The target is a bacterial dinitrogenase iron-molybdenum cofactor biosynthesis domain-containing protein.

Target sequence: MRIAVVSSDKKVVNERFGTAKRFLIYEQTGNGLQFVGERASEPLIVEFFDRDMCEWIADIIQDCQKVYMTTICKAAERAIASRGITPVIYQGPIDQITL

Starting nanobody, numbered sequentially along the chain: QVQLQESGGGLVQAGGSLRLSCTASGRISSIRAMGWFRQAPGKEREFVATVFLSDGRTDYADSVKGRFTISRDNAKNTVYLQMNSLKPEDTAVYYCAATHGIEGYEPRNYQYWGQGTQVTVSS

The two are predicted to dock like this:
Amino acid sequence: MRIAVVSSDKKVVNERFGTAKRFLIYEQTGNGLQFVGERASEPLIVEFFDRDMCEWIADIIQDCQKVYMTTICKAAERAIASRGITPVIYQGPIDQITL
Amino acid sequence: QVQLQESGGGLVQAGGSLRLSCTASGRISSIRAMGWFRQAPGKEREFVATVFLSDGRTDYADSVKGRFTISRDNAKNTVYLQMNSLKPEDTAVYYCAATHGIEGYEPRNYQYWGQGTQVTVSS
């Protein structure tokens, strides 16, 4: 299982989905969550429409089963749901996330 | 939603050259790096080269530095791997890969993969 986490400091989930500038990616292993890498959620080209932006952001985490953030708007929620991604409203330490 | 199409593999004598191509299509605006990996029979897939699309920075595995060059054509959404001074040890299936991540050195960093193209270097 792979998850995406929205965090400004790599320690706590403390940001909204829509304002995140990056996702931290973790993978479930026999020894708990392993950090896989960071993905930028800011586009290289800022010519997207707002709806296309939600789809674009959802593509960034399309290989994740869950995403953790403090809040998420309906448009973004629909975009990640169409990719089989479950939003989990959470605020707290990343290392206390249970799957 | 991102498709990678590879070409350019084949059979070549040691000391020869090949140029691999990989064209990306689909929803590619969020791709941050593209690269090449290879897998020899009985071995794990290993990093060969990557190009980071924001600034054009490139990196290479030590085993290919000075012999291989990765480059890109942004107008065609294509990356190339120029492989010079080929050795029998370079024989492998070569895979193009693309990632949304800012790291590009391990297979787990990459979300999209081509079908692979065989490169065979005979002595």
């Amino acid at each position: 299982m792979r998850i995406a986490v929205v965090s400004s400091d790599k320690k706590v989930v403390n940001e909204r989905f829509g304002t995140a500038k990056r996702f931290l990616i973790y993978e479930q292993t026999g020894n708990g969550l392993q950090f896989v890498g960071e993905r930028a959620s800011e586009p290289l080209i800022v010519e997207f429409f707002d709806r296309d932006m939600c789809e674009w952001i959802a593509d960034i985490i399309q290989d994740c089963q869950k995403v953790y953030m403090t809040t998420i708007c309906k448009a973004a929620e629909r975009a990640i749901a169409s990719r089989g991604i479950t939003p989990v409203i959470y605020q707290g330490p990343i290392d206390q996330i249970t799957l | 939603q991102v498709q990678l199409q590879e070409s350019g593999g084949g059979l070549v004598q040691a000391g020869g050259s090949l140029r691999l191509s990989c064209t990306a299509s689909g929803r590619i605006s969020s791709i941050r790096a593209m690269g090449w990996f290879r897998q020899a029979p009985g071995k794990e897939r290993e990093f060969v080269a990557t190009v980071f699309l924001s600034d054009g920075r490139t990196d290479y595995a030590d085993s290919v530095k000075g012999r291989f060059t990765i480059s890109r054509d942004n107008a065609k959404n294509t990356v190339y791997l120029q492989m010079n001074s080929l050795k029998p040890e370079d024989t492998a299936v070569y895979y193009c890969a693309a990632t949304h991540g800012i790291e590009g050195y391990e297979p787990r960093n990459y979300q999209y993969w081509g079908q692979g193209t065989q490169v065979t270097v005979s002595s």

All structures here are computed, and every effect on binding is a judgment drawn from a prediction model's rating of the interface, not a measurement.

The mutant R27S/H100N is a far poorer predicted binder than the starting design, which serves as the reference. In the reference, binder R27 in CDR1 forms a salt bridge with target D59, while binder H100 in CDR3 hydrogen-bonds to the D59 backbone and rests against target R39 and I60. The model cannot place the mutant reliably. Weakening two contacts with the same helix may be the cause, but the substitutions cannot be judged separately.

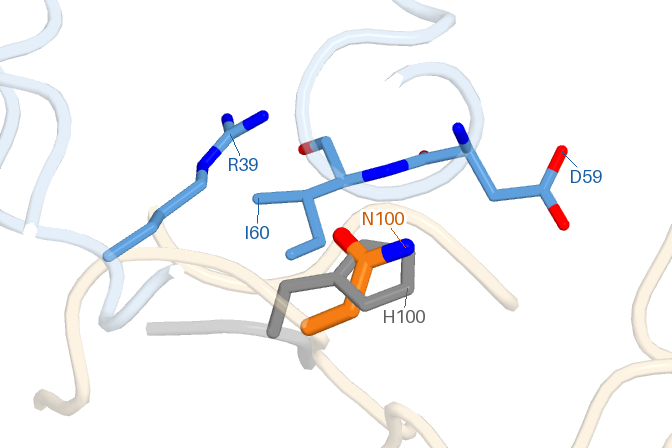
H100N laid onto the earlier pose by target R39, D59 and I60, with the old side chain gray, the new one orange and target residues blue. Here and below, any dashes link polar atoms that lie close in one sampled model; a bond that most other predictions lack is treated as absent in the text.

S29Y, in CDR1, leaves predicted binding about unchanged and is not kept. The binder's serine lies against target F48 and hydrogen-bonds to W56, whereas the tyrosine only packs against W56. Aromatic contact may roughly repay what is lost.

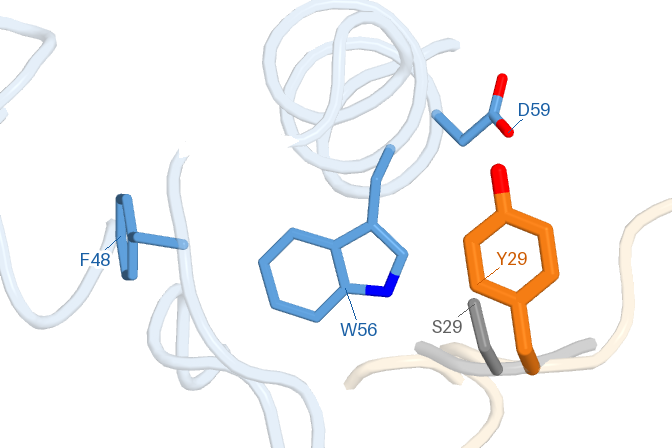
S29Y with target F48, W56 and D59.

S29E/S30W is predicted to impair binding severely. The two binder serines sit against target F48, W56 and I60, and the mutant has no dependable pose. A new charge and a bulky indole could each be hard to fit on this hydrophobic patch.

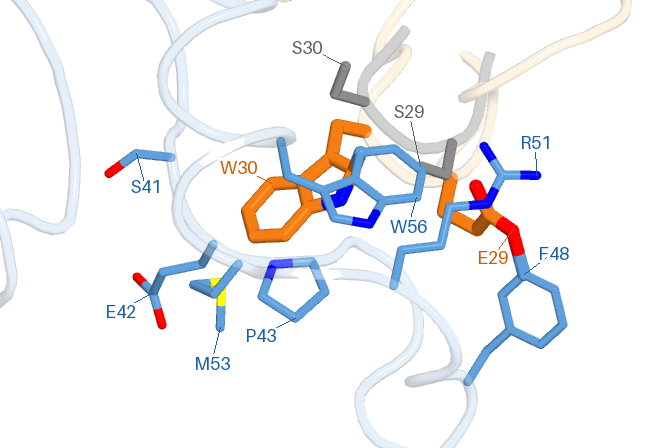
S29E/S30W with nearby target residues, including P43, F48, M53 and W56.

G101K scores far below the reference. The CDR3 glycine only grazes target E38 and R39, and with lysine the model finds no convincing arrangement. The loop probably needs glycine's small size or backbone freedom to lie along this target strand.

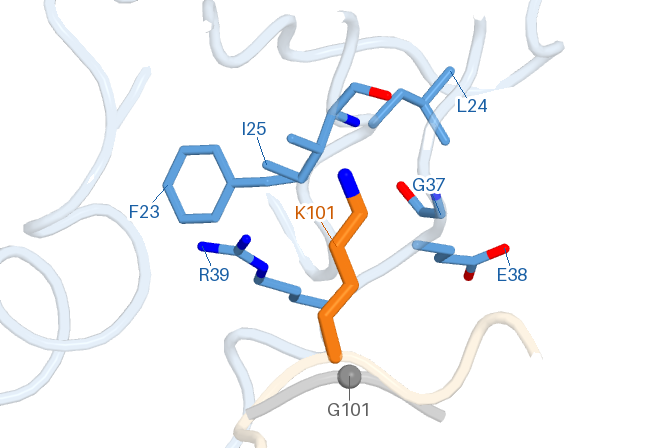
G101K laid onto the earlier pose, with target residues including G37, E38 and R39.

I28T/R32Y is a better predicted binder and becomes the reference. Binder position 28 has no consistent target contact before or after. Binder R32 hydrogen-bonds to the backbone of target E42 and leans on L44, while its tyrosine replacement just brushes A40. Binder S29 also gains a hydrogen bond from its backbone to target W56. CDR1 may settle more favorably, though neither substitution can take the credit alone.

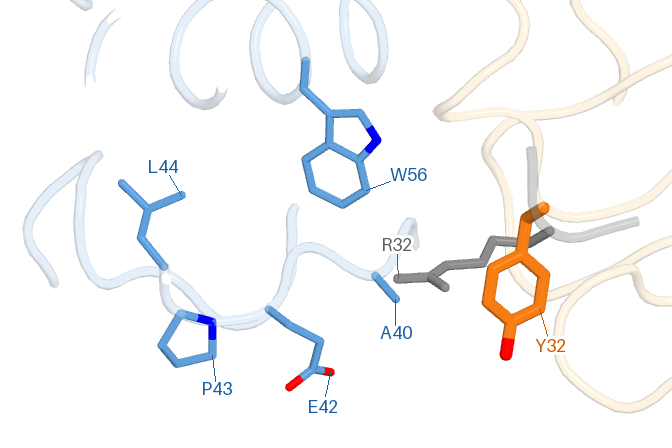
R32Y with target A40, E42, P43, L44 and W56.

With S30R, the nanobody is much less likely to bind, by the model. The binder's serine fits against target W56 and I60, and the arginine mutant cannot be positioned with confidence. A long, charged side chain seems ill suited to this snug, nonpolar spot.

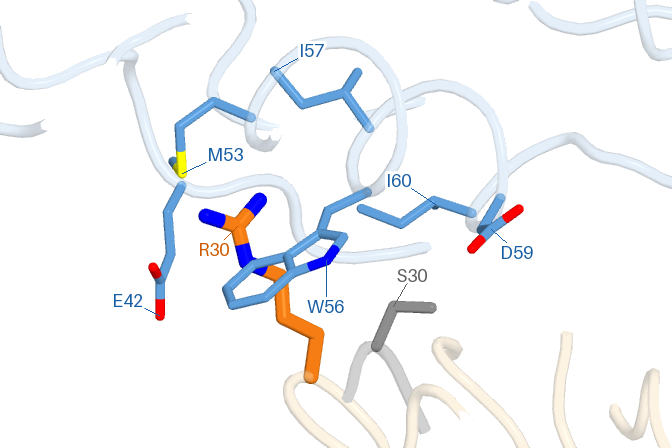
S30R with nearby target residues, including M53, W56 and I60.

E103L is predicted to diminish binding sharply. The CDR3 glutamate hydrogen-bonds to the backbone of target E38, which a leucine side chain cannot do, and the mutant's pose is uncertain. Losing that bond may contribute, as may putting a hydrophobic group in a polar setting.

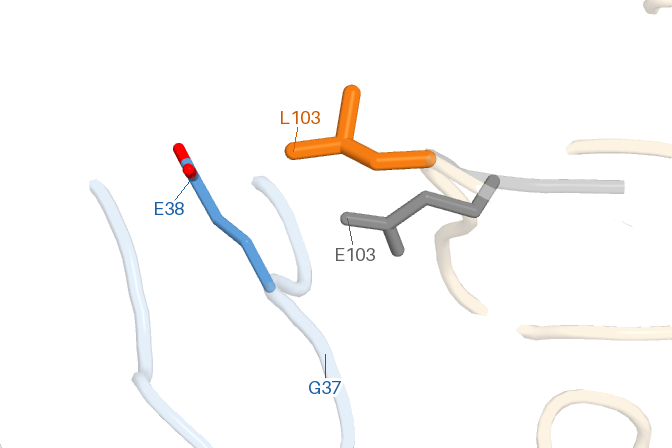
E103L laid onto the earlier pose beside target G37 and E38.

S30Y scores below the reference even though it touches more of the target. The tyrosine keeps the serine's contacts with target W56 and I60 and adds S41, E42, P43 and M53. Binder R27 and S29 now pack against W56 too, but S29 loses its backbone hydrogen bond to that residue, and binder Q111 comes away from target D63. The ring appears to make room for itself at its neighbors' expense.

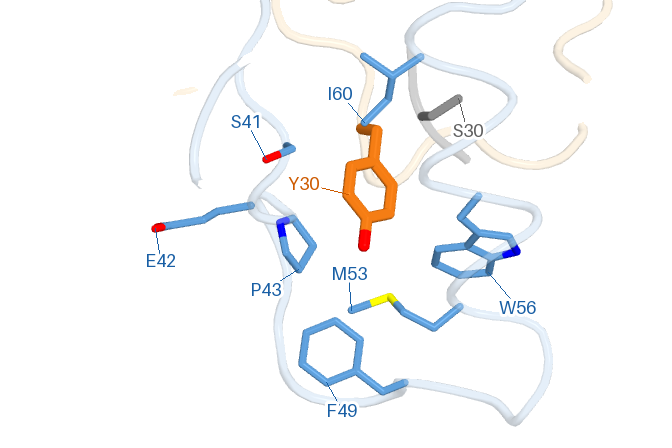
S30Y with nearby target residues, including P43, M53, W56 and I60.

Y32M/H100W is far less likely to bind, by the model, and yields no trustworthy pose. Binder Y32 has only a light contact with target A40, while binder H100 sits among target R39, D59 and I60 and bonds to the D59 backbone. Crowding by tryptophan is a plausible cause, but the methionine may share the blame.

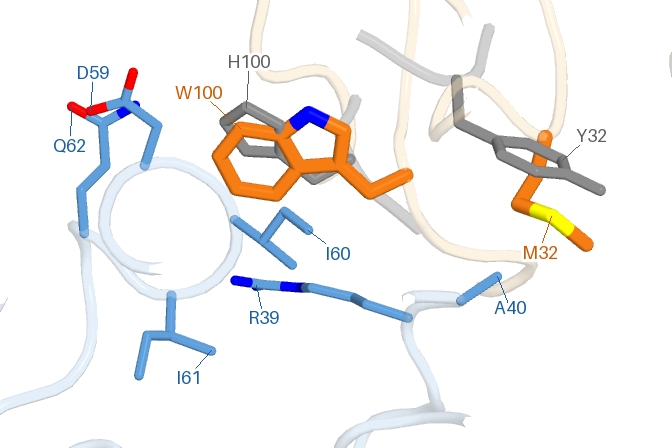
Y32M/H100W with nearby target residues, including R39, A40, D59 and I60.

I102Q scores about level with the reference and is not carried forward. Glutamine gives up the isoleucine's packing against target E38 and A40 but preserves the hydrogen bond between the binder's backbone and that of E38. This CDR3 position seems to work mainly through its main chain.

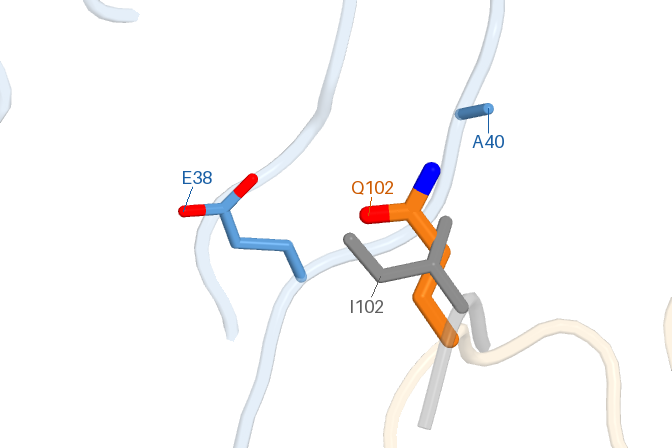
I102Q with target E38 and A40.

R27Y/E103Q is predicted to impair binding heavily. It removes the charges from binder R27, which pairs with target D59, and binder E103, which bonds to the backbone of target E38. Glutamine could still form hydrogen bonds, but the modelled complex is too uncertain to show whether it does, or which substitution matters more.

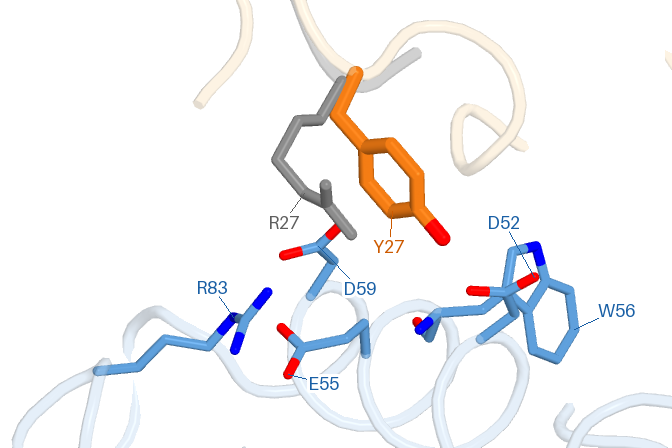
R27Y laid onto the earlier pose, with target residues including W56, D59 and R83.

S30Y/R108S is a much poorer predicted binder, with no reliable pose. Besides putting a ring next to target W56 and I60, it shortens binder R108, which skims target R2, Q34, F35 and V36. The drop exceeds that for S30Y alone, suggesting that this CDR3 arginine matters more than its light contacts imply.

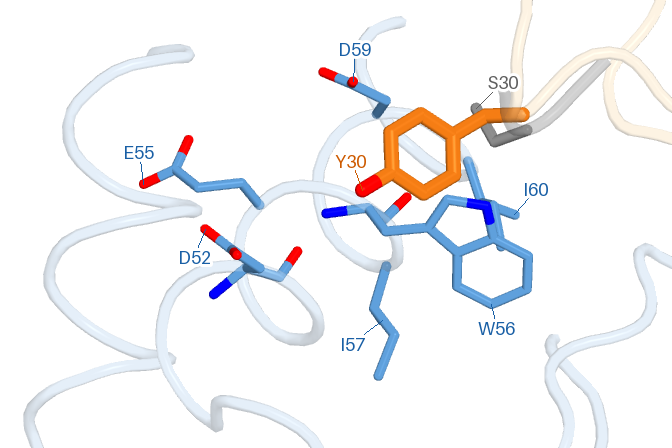
S30Y laid onto the earlier pose, with target residues including W56, D59 and I60.

R27L/Y112F falls far below the reference in the model's scoring. Leucine cannot form the salt bridge with target D59, and phenylalanine lacks the hydroxyl that presumably lets binder Y112 hydrogen-bond to target Q62. With both changed and the pose in doubt, neither loss can be singled out.

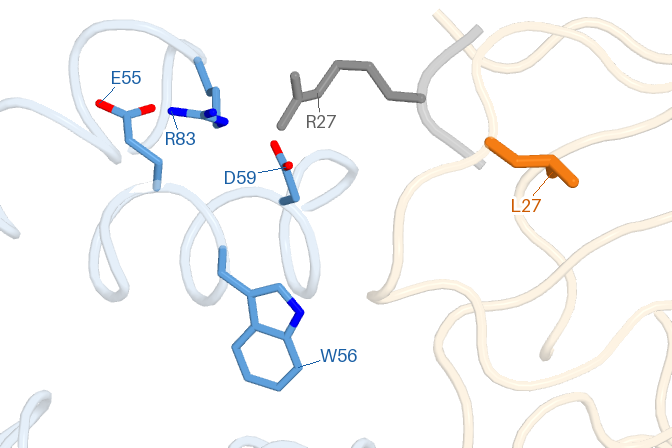
R27L with target E55, W56, D59 and R83.

Y112L on its own is predicted to diminish binding greatly. The CDR3 tyrosine both packs against and hydrogen-bonds to target Q62, and the leucine mutant does not settle into a clear pose. The ring, the hydroxyl or both apparently help secure this end of the loop.

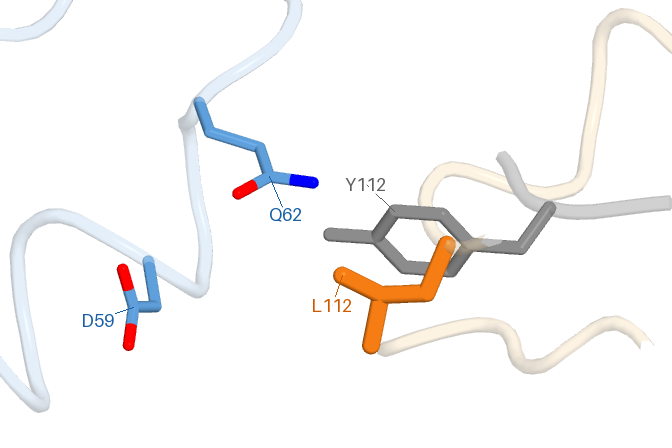
Y112L with target D59 and Q62.

G101K, now made in the I28T/R32Y background, is again a far poorer predicted binder. The binder's glycine still lies just beside target E38 and R39, and lysine again leaves the placement unresolved. Any attraction to E38 seems too little to offset the added bulk.

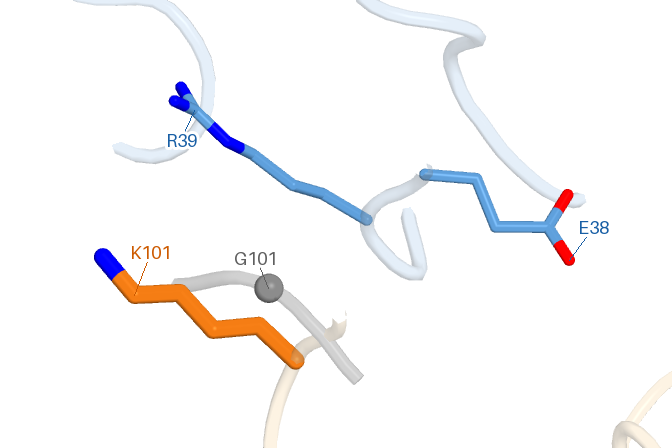
G101K with target E38 and R39.

S54R is predicted to boost binding, and this mutant becomes the reference. The CDR2 serine makes no lasting target contact, but arginine reaches far enough to hydrogen-bond to the backbone of target E42 and lie against L44. These are the contacts binder R32 made in the starting design, now supplied from another loop, and they likely account for the gain. Binder I102 also picks up contact with target R39.

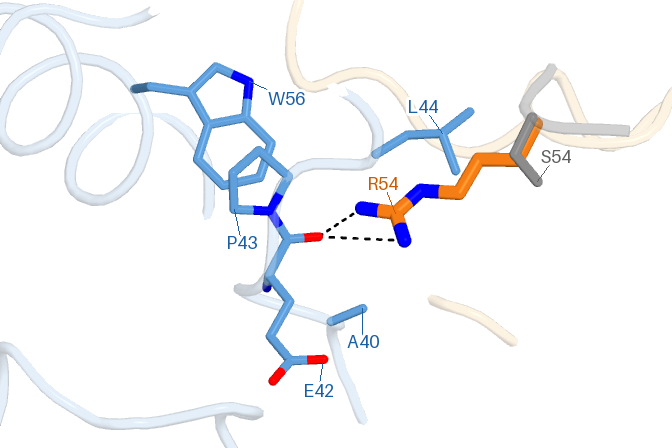
S54R with target A40, E42, P43, L44 and W56.

R27F makes the nanobody less likely to bind, by the model. The binder's arginine forms a salt bridge with target D59, although it also sits near the like charge of target R83. Phenylalanine only grazes D59, and binder E103 loses its bond to the backbone of target E38. In this mutant the ring seems to find nothing to make up for the salt bridge.

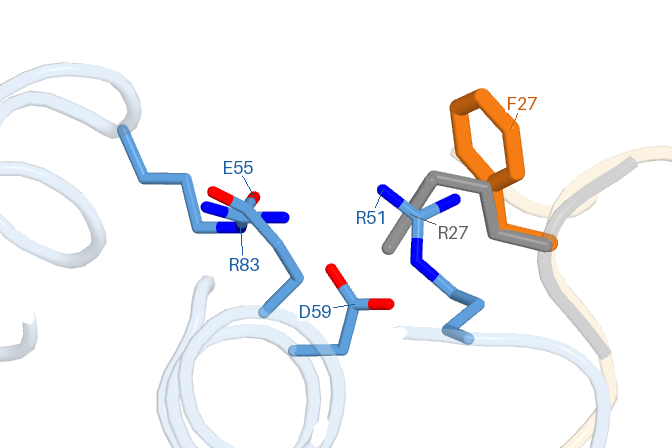
R27F with target R51, E55, D59 and R83.

R27F/Y105R is predicted to improve binding over the reference, and both substitutions are kept. Binder F27 leaves target D59 and packs against the target loop residues D50 and R51. Binder T28 and S29 gain hydrogen bonds from their backbones to D50, and the S29 side chain bonds to it as well. These appear to outweigh the lost salt bridge and two lost hydrogen bonds, from binder E103 to target E38 and from binder Y112 to target Q62. Since R27F alone scores lower, Y105R makes the difference in this background. Yet CDR3 position 105 has no stable target contact as either residue, so the contacts do not explain how.

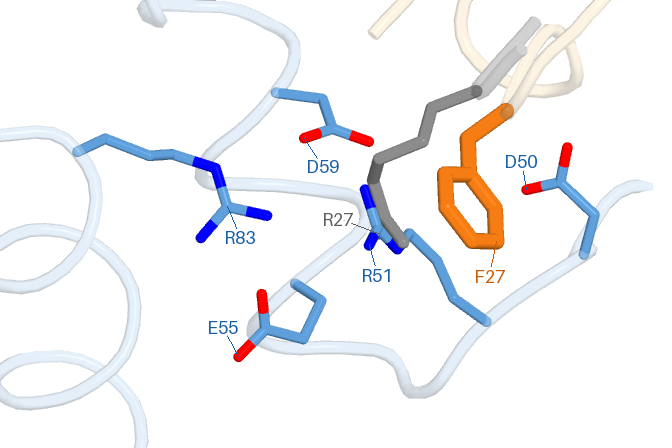
R27F with target D50, R51, E55, D59 and R83.

The best design overall is I28T/R32Y/S54R/R27F/Y105R. It is a far better predicted binder than the start, though the model is only moderately confident of its interface.

Final sequence: QVQLQESGGGLVQAGGSLRLSCTASGFTSSIYAMGWFRQAPGKEREFVATVFLRDGRTDYADSVKGRFTISRDNAKNTVYLQMNSLKPEDTAVYYCAATHGIEGREPRNYQYWGQGTQVTVSS

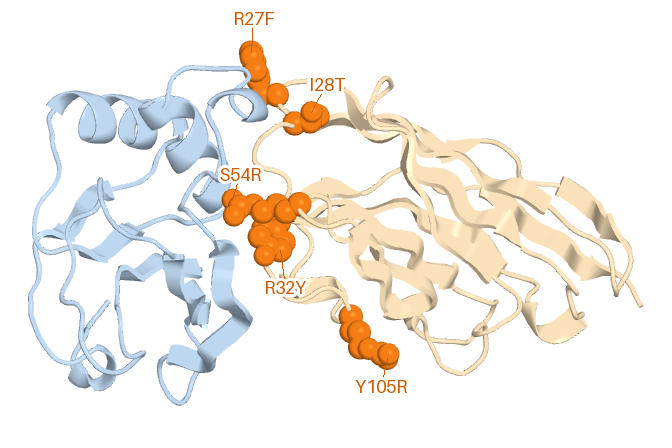
The whole final complex, with the target pale blue, the binder pale orange and the side chains that differ from the start as orange spheres.

The predictions favor a binder that follows the target's V36–A40 strand with CDR3 and covers the helix at W56, D59 and I60. On the strand, binder I102 and N109 hydrogen-bond to the backbones of target E38 and V36. Binder position 102 accepts glutamine, but lysine in place of G101 and leucine in place of E103 are both strongly disfavored. Binder H100 spans strand and helix and is best retained, as is R108 by target V36, although both were changed only in double mutants. Binder Y112 is preferred over leucine against target Q62, even where its hydrogen bond proves dispensable.

Against target W56 and I60, the model prefers a small serine at binder position 30, and every mutant with a large residue there scores lower. A long hydrogen-bond donor, arginine at binder position 54, suits the target's E42–L44 loop, with binder Y32 nearby on target A40. Binder position 27 has two favorable options: arginine paired with target D59, or phenylalanine on target D50 and R51, supported by hydrogen bonds from binder T28 and S29. The second scores higher but appears only alongside Y105R, so the predictions argue against giving up the salt bridge unless other contacts replace it.